The site on the HPt domain-containing protein from Marispirochaeta aestuarii posed a problem of mixed chemistry. Its helices presented nonpolar side chains (M9, I13, L24, M27, M61, V63) among charged ones (E12, D17, K59), so a binder had to cover an oily patch while accommodating the charges around it.

Target sequence: METPFNQSMLQEIYEGDTDLFMELMEMVQNRVFDDMEEIRTLIRRNEHRQLRHKVHQTKSMLVSIAAGPSVSAAENLEAAVREGRDAEYSSLFSSLVFEIRALIAYYKEGNWRSHF

Starting nanobody (VHH): QVQLVESGGGLVQAGGSLRLSCAVSGRTLIIYDVGWFRQAPGKEREFVATIRWGDGDTLYADSVKGRFTISRDTAKNMVFLQMNSLKIEDTALYYCAVTGKGLFLFPSVPRIKYYWGQGTQVTVSS

The predicted pose of the binder on its target:
């Protein structure tokens, strides 16, 4: 079973600096759901350029915290937007939101510390 | 140690083009993003563009998107910034930088370790 964080990437990016990781997680938590609401609005309004840009930014933010499953979900949505597969937007967006909620719940439980 | 040497800066007229180069040496870059920041006189250093060394994924600041292109040559350990349609407000000292994957998004976080070059000046005249 894949955890919400990629352990090897956490160790490689942060090199054991849990304080840095916690700072980044605080910034992500404070921003990510606003980003999700913006993406939902951009999907509803079919604003392709802004949607593509915002999904890409969200993916890059998730990479910084080594959030493997969330990155994969963002990549799937990004690919659909790049290719104009708009029938898939809502389901792929729902998967992204699900993975983000799972990673934050896991983070708050504290078990991520065993990855460091 | 990671070491960075920039080149390619200069004076160019608005609407013109320049290509910046960054030679990267030292540690393996597979877990890093490599990119460019710039600092205009009297302003804070700002993010311009980044490329993930391992897969080539790119990210651009809104102010340069569509005008600047970042690229890499993994065989030569080089990163390039092609700057087209230059504007007077692009005038700045341009720095090549390396940090961990995705950490370019958080330029104001003091704990993030960057390896910086010395910078190359770009001046855009009217």
């Amino acid at each position: 079973m894949e955890t919400p964080f990629n352990q090897s990437m956490l160790q490689e990016i942060y090199e054991g600096d849990t304080d840095l990781f916690m700072e980044l997680m605080e910034m992500v938590q404070n921003r990510v759901f606003d980003d999700m609401e913006e993406i939902r609005t951009l999907i509803r309004r079919n604003e392709h350029r802004q949607l593509r840009h915002k999904v890409h930014q969200t993916k890059s933010m998730l990479v910084s915290i080594a959030a493997g499953p969330s990155v994969s979900a963002a990549e799937n949505l990004e690919a659909a937007v790049r290719e104009g597969r708009d029938a898939e937007y809502s389901s792929l967006f729902s998967s992204l939101v699900f993975e983000i909620r799972a990673l934050i719940a896991y983070y708050k439980e504290g078990n991520w510390r065993s990855h460091f | 140690q990671v070491q960075l040497v920039e080149s390619g800066g200069g004076l160019v007229q608005a609407g013109g083009s320049l290509r910046l180069s960054c030679a990267v040496s030292g540690r393996t870059l597979i877990i890093y993003d490599v990119g460019w920041f710039r600092q205009a006189p009297g302003k804070e250093r700002e993010f311009v563009a980044t490329i993930r060394w391992g897969d080539g994924d790119t990210l651009y600041a809104d102010s340069v998107k569509g005008r600047f292109t970042i690229s890499r040559d993994t065989a030569k350990n080089m990163v390039f910034l092609q700057m087209n349609s230059l504007k007077i407000e692009d005038t700045a000292l341009y720095y090549c930088a390396v940090t961990g994957k995705g950490l370019f998004l958080f330029p104001s976080v003091p704990r993030i370790k960057y390896y910086w070059g010395q910078g190359t000046q770009v001046t855009v005249s009217s």

Residues are numbered sequentially along each chain, without an antibody numbering scheme. All structures and outcomes here were computed, and none was measured. Each round altered the best design so far, the incumbent, and was judged against it.

## Round 1

R52Y+D57Q+F106E yielded a binder predicted to grip the target far less firmly than the incumbent, with no reliable bound structure. In CDR2, R52 had touched target V63 and D57 had formed a salt bridge with target K59. In CDR3, F106 had rested on target L24 and M27. Removing a charge pair and placing a carboxylate on nonpolar surface were both plausible costs.

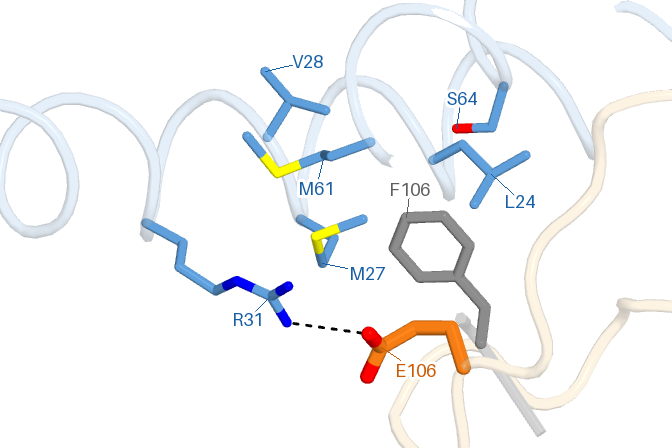
F106E near target L24, M27 and M61, with the old side chain gray, the new one orange and target residues blue. Throughout, dashed lines are the polar contacts of just the one model drawn; the description keeps to bonds found in a majority of the models.

## Round 2

With R111G introduced, predicted affinity fell sharply, and the model could not place the binder with confidence. R111, in CDR3, had paired with target D17 and lain against L20. Glycine offered neither charge nor bulk, and may also have loosened the loop.

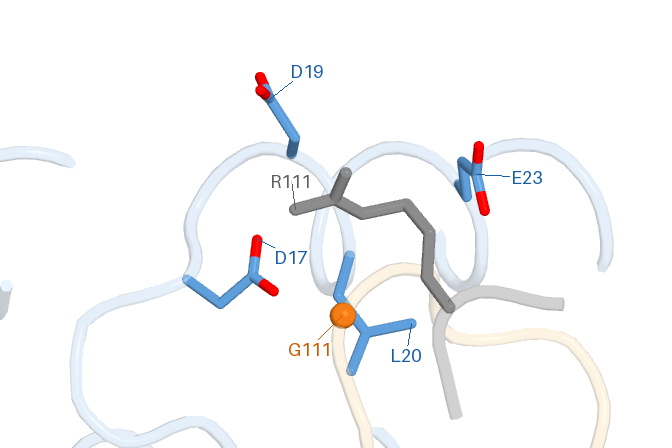
R111G, overlaid on the earlier pose, near target D17 and L20.

## Round 3

The computed verdict on Y32R+T58R+F106L was much weaker binding, without a dependable pose. Binder Y32, in CDR1, had made no lasting contact, T58 in CDR2 had formed a backbone hydrogen bond to target H56, and F106 had covered target L24 and M27. The effects of two added charges and a lost ring were inseparable here.

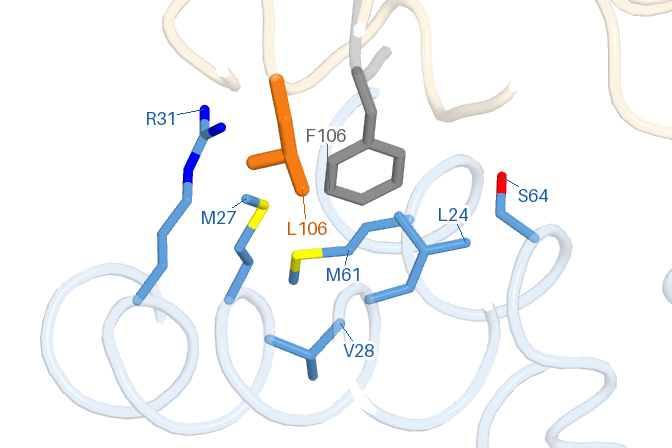
F106L near target L24, M27 and M61.

## Round 4

With F106L alone, modelled binding weakened greatly and the docking was again uncertain. This substitution therefore sufficed for a loss like that of round 3. Leucine remained hydrophobic, which suggested that target L24 and M27 favored the size or flat face of phenylalanine.

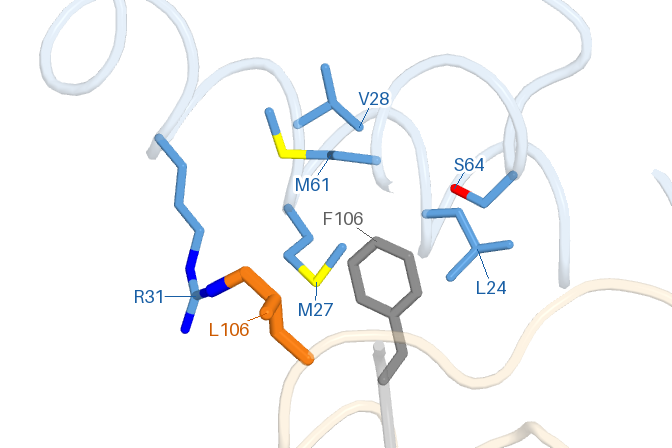
F106L beside target L24, M27 and V28.

## Round 5

The model estimated that F106I diminished binding severely, leaving no trustworthy complex. Isoleucine, like leucine, probably could not reproduce the ring's coverage of target L24 and M27.

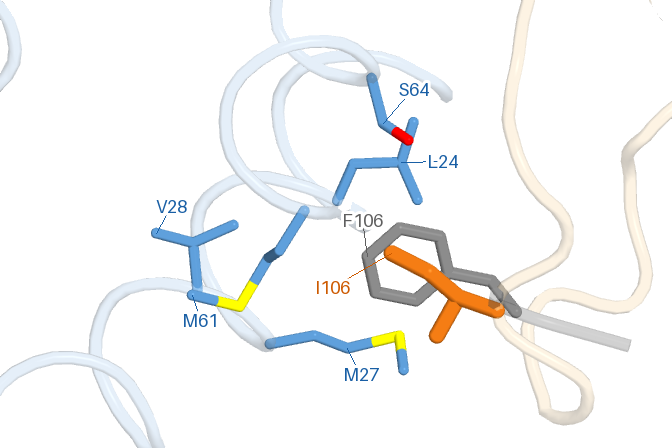
F106I near target L24, M27 and S64.

## Round 6

According to the model, K101L+G102L+R111G greatly decreased binding, and no settled pose emerged. In CDR3, K101 had contacted target M9 and V63, while G102 had grazed target S60, V63 and S64. Since R111G was very costly by itself, little could be learned about either leucine.

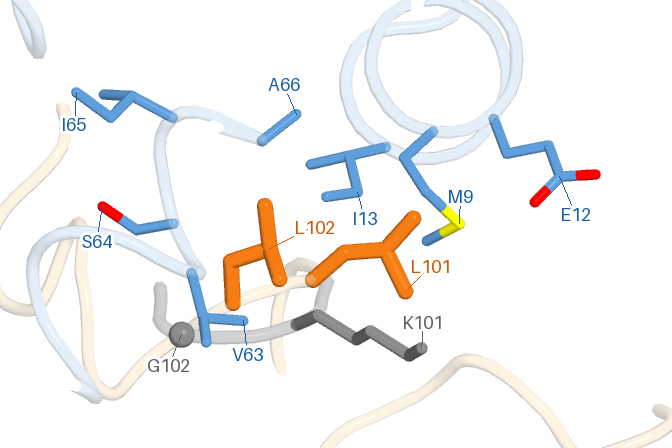
K101L and G102L, overlaid on the earlier pose, near target M9, V63 and S64.

## Round 7

G54S+K101L+R111G gave a binder predicted to hold the target far more loosely, in no well-defined orientation. G54, in CDR2, had lacked a stable contact, and K101 had touched target M9 and V63. Removal of the arginine that paired with target D17 again obscured the other changes.

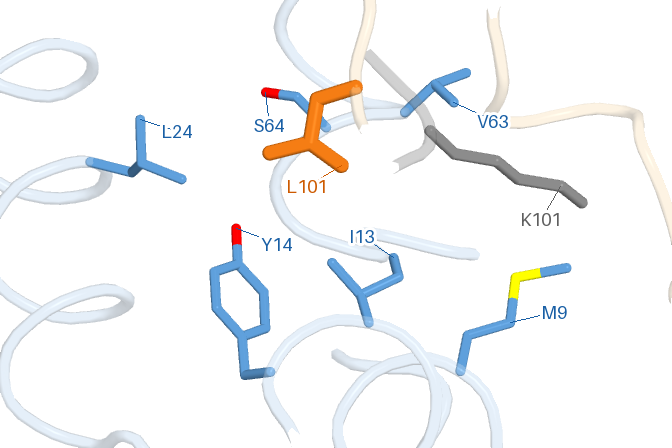
K101L near target M9, I13 and V63.

## Round 8

Once G102I was introduced, computed affinity dropped steeply and the bound geometry became unreliable. The glycine had only skimmed target S60, V63 and S64. A branched side chain may have crowded that helix, or the loop may have needed a backbone conformation peculiar to glycine.

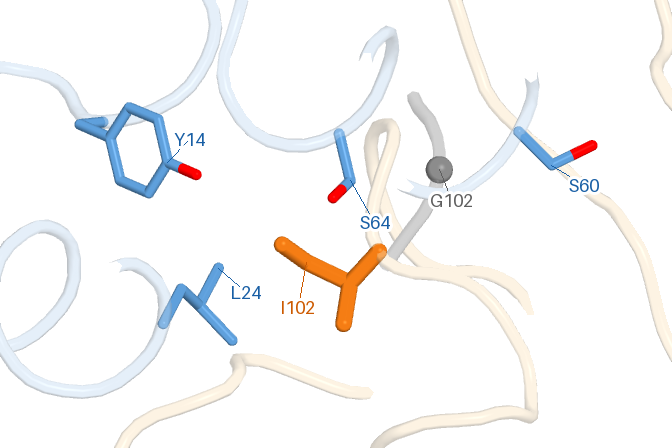
G102I near target L24, S60 and S64.

## Round 9

For R52H+L105H+F106S, the predicted verdict was far poorer binding, with no credible docking. R52 had met target V63, L105 in CDR3 had sat on target S60 and M61, and F106 on L24 and M27. Making two adjacent hydrophobic residues polar probably undermined this packing, although individual costs were unresolved.

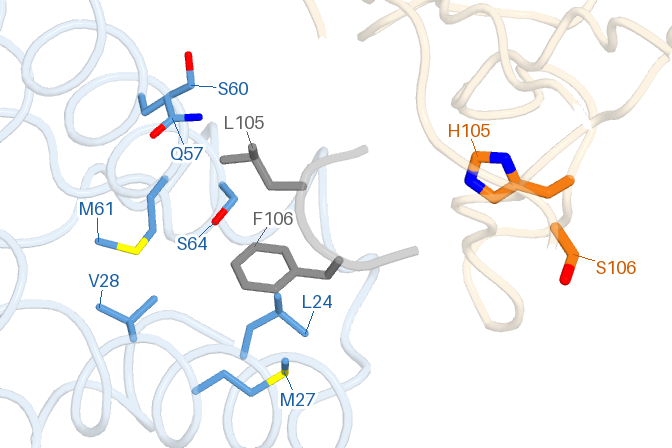
F106S and L105H, overlaid on the earlier pose, near target L24, M27, S60 and M61.

## Round 10

With L103F+F106V+R111K, expected binding weakened drastically and the pose was indeterminate. L103, in CDR3, had nestled against target I13 and L24, and R111 had paired with D17. Retaining hydrophobicity and positive charge was not enough, perhaps because shape also mattered, as earlier replacements of F106 had suggested.

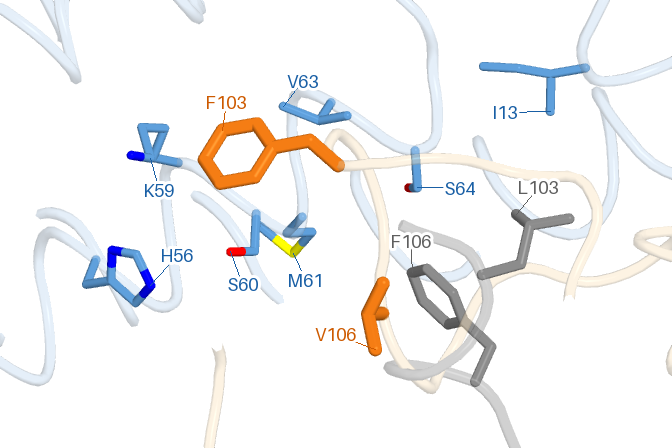
L103F and F106V, overlaid on the earlier pose, near target I13, S60, M61 and V63.

## Round 11

The model estimated that I31Q boosted binding, and this variant became the incumbent. The CDR1 residue lay against target E12 both before and after, and binder V109 gained contact with target L24. A polar amide may have suited the neighboring carboxylate better than isoleucine did, but the contacts offered little direct explanation.

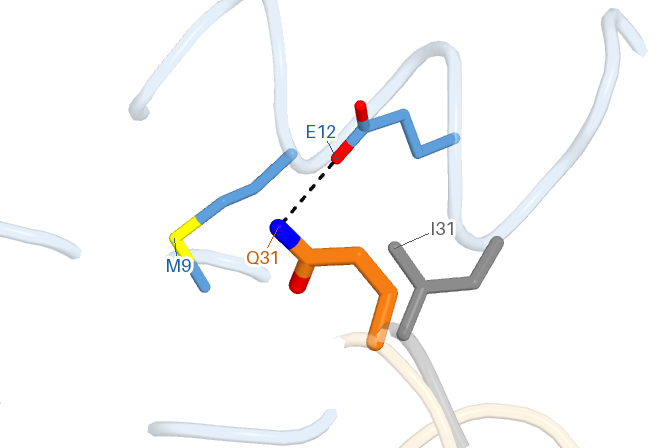
I31Q near target M9 and E12.

## Round 12

According to the model, Q31N+G54S+K101G increased binding further, and all three were carried forward. Whereas Q31 had simply leaned on target E12, N31 hydrogen-bonded to it and touched target M9 and I13. S54 still made no persistent contact. G101 gave up the lysine's packing on target M9 and V63, merely brushing V63 and S64.

Binder Y32 now hydrogen-bonded to target E12 and lay against E12 and I13, while binder R111 and I112 lost their packing against target L20. Shorter side chains may have let CDR1 settle closer, but no single substitution could be credited.

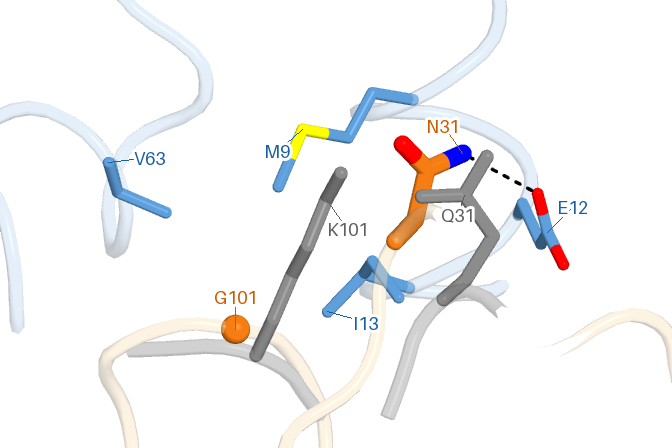
Q31N and K101G near target M9, E12, I13 and V63.

## Round 13

Y32A produced a binder predicted to grip less firmly than the new incumbent. Alanine lost the tyrosine's hydrogen bond to target E12 and its packing on E12 and I13. Binder N31 also left target I13, and D57 lost its salt bridge to target K59. New contacts, including binder L103 with target I13 and R52 with target S60, apparently did not compensate.

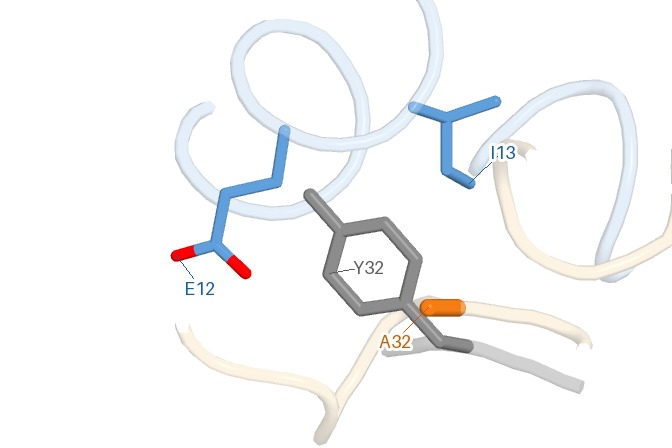
Y32A near target E12 and I13.

## Round 14

With G102V+V109S+R111G in place, modelled affinity fell a long way and no convincing complex formed. The set added bulk beside target S60, V63 and S64, made the CDR3 valine on target M27 polar, and removed the partner of target D17. Rounds 2 and 8 made positions 111 and 102 plausible culprits.

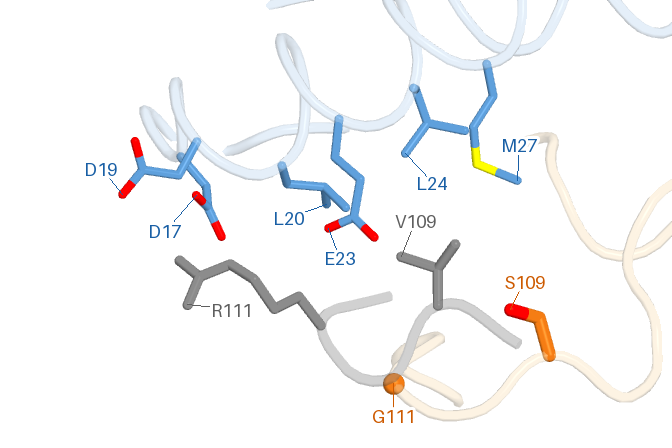
V109S and R111G, overlaid on the earlier pose, near target D17, L20 and M27.

## Round 15

The computed verdict on D57R+L105S+I112M was a severe worsening, with the binder's placement uncertain. D57 had hydrogen-bonded to target H56 and paired with K59, though it lay near the like-charged E78. Arginine might have suited E78 but would be expected to repel K59. Serine also removed the leucine that had covered target S60 and M61, whereas I112, in CDR3, had scarcely reached target L20.

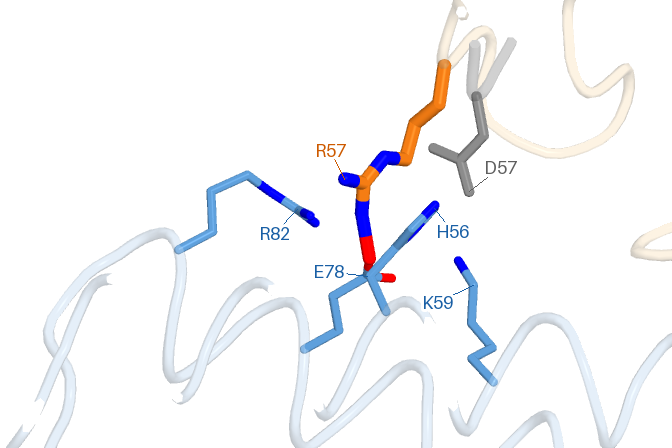
D57R near target H56, K59 and E78.

## Round 16

With T28N+Y32R+L105K, predicted binding weakened greatly and no pose could be trusted. T28, in CDR1, had only grazed target E12. Arginine could in principle pair with E12 but lacked the ring that had covered target I13, and lysine put a charge where L105 had met target M61. Either could have contributed.

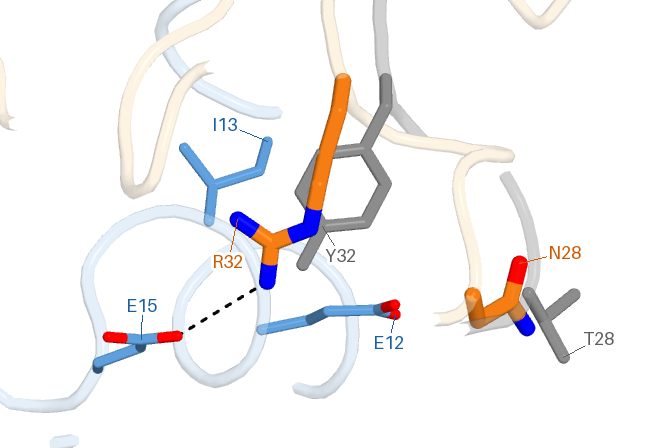
Y32R and T28N near target E12, I13 and E15.

## Round 17

The model estimated that D57Q+G101R+R111S diminished binding heavily, leaving the docking unresolved. The set removed the charged partners of target K59 and D17 and returned a long side chain to position 101, beside target V63 and S64. Losing both salt bridges was a plausible cause, though not an isolated one.

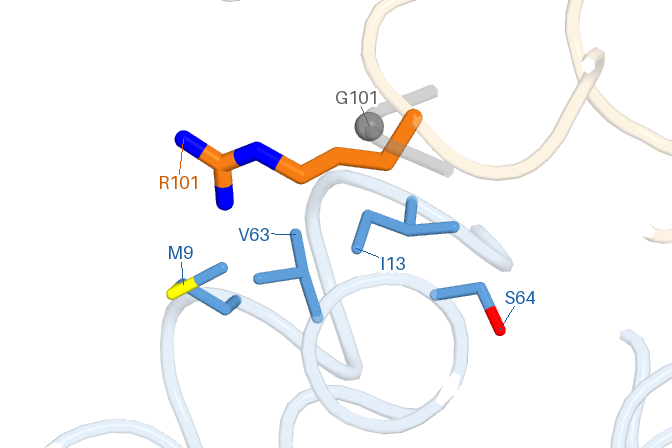
G101R near target M9, V63 and S64.

## Round 18

According to the model, F106L decreased binding, though less drastically than in round 4, and this time a pose persisted. Phenylalanine had spanned target L24, M27 and S64, whereas leucine reached only L24, again suggesting that the ring's breadth mattered. Binder D57 lost its salt bridge to target K59. Relief of its proximity to target E78 and a new hydrogen bond from binder Y115 to target E15 apparently fell short of offsetting these losses.

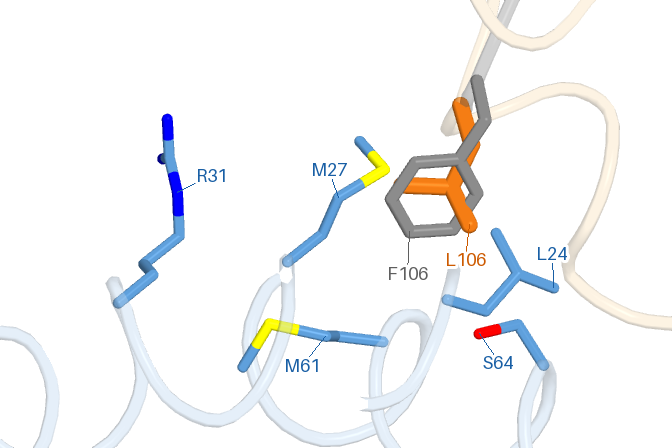
F106L near target L24, M27 and S64.

## The resulting design

The best design came from round 12 and differed from the start by I31N+G54S+K101G. It was predicted to bind far better than the starting nanobody, with moderate confidence in the modelled interface.

Final sequence: QVQLVESGGGLVQAGGSLRLSCAVSGRTLINYDVGWFRQAPGKEREFVATIRWSDGDTLYADSVKGRFTISRDTAKNMVFLQMNSLKIEDTALYYCAVTGGGLFLFPSVPRIKYYWGQGTQVTVSS

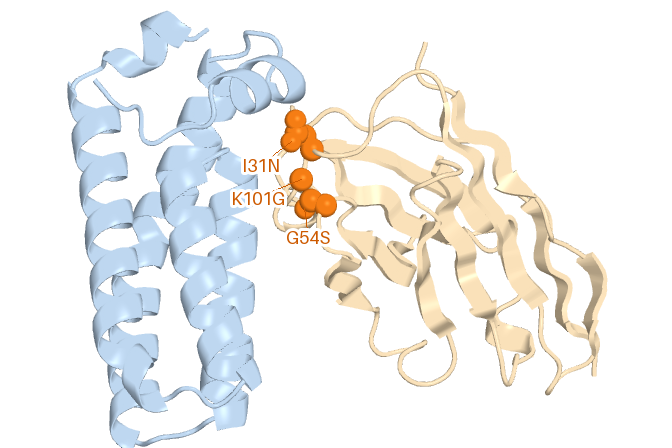
The final complex, with the target pale blue, the binder pale orange and side chains that differ from the start as orange spheres.

The predictions favored a hydrophobic CDR3 core, with binder L103, L105, F106 and V109 covering target L24, M27, S60, M61 and S64. Single substitutions supported phenylalanine over smaller aliphatic residues at 106, glycine over isoleucine at 102, and arginine over glycine at 111, opposite target D17. In CDR1, they favored an amide at 31 and tyrosine at 32, both of which hydrogen-bonded to target E12 and touched I13 in the final model.

Binder D55 and D57 paired with target K59, despite nearby E75 and E78, and binder R27 and K113 paired with target E15, but these pairings were never tested singly. Overall, the predictions favored keeping such complementary charges at the rim while avoiding bulk at 102, loss of the rings at 32 and 106, and polar or charged side chains in the hydrophobic core.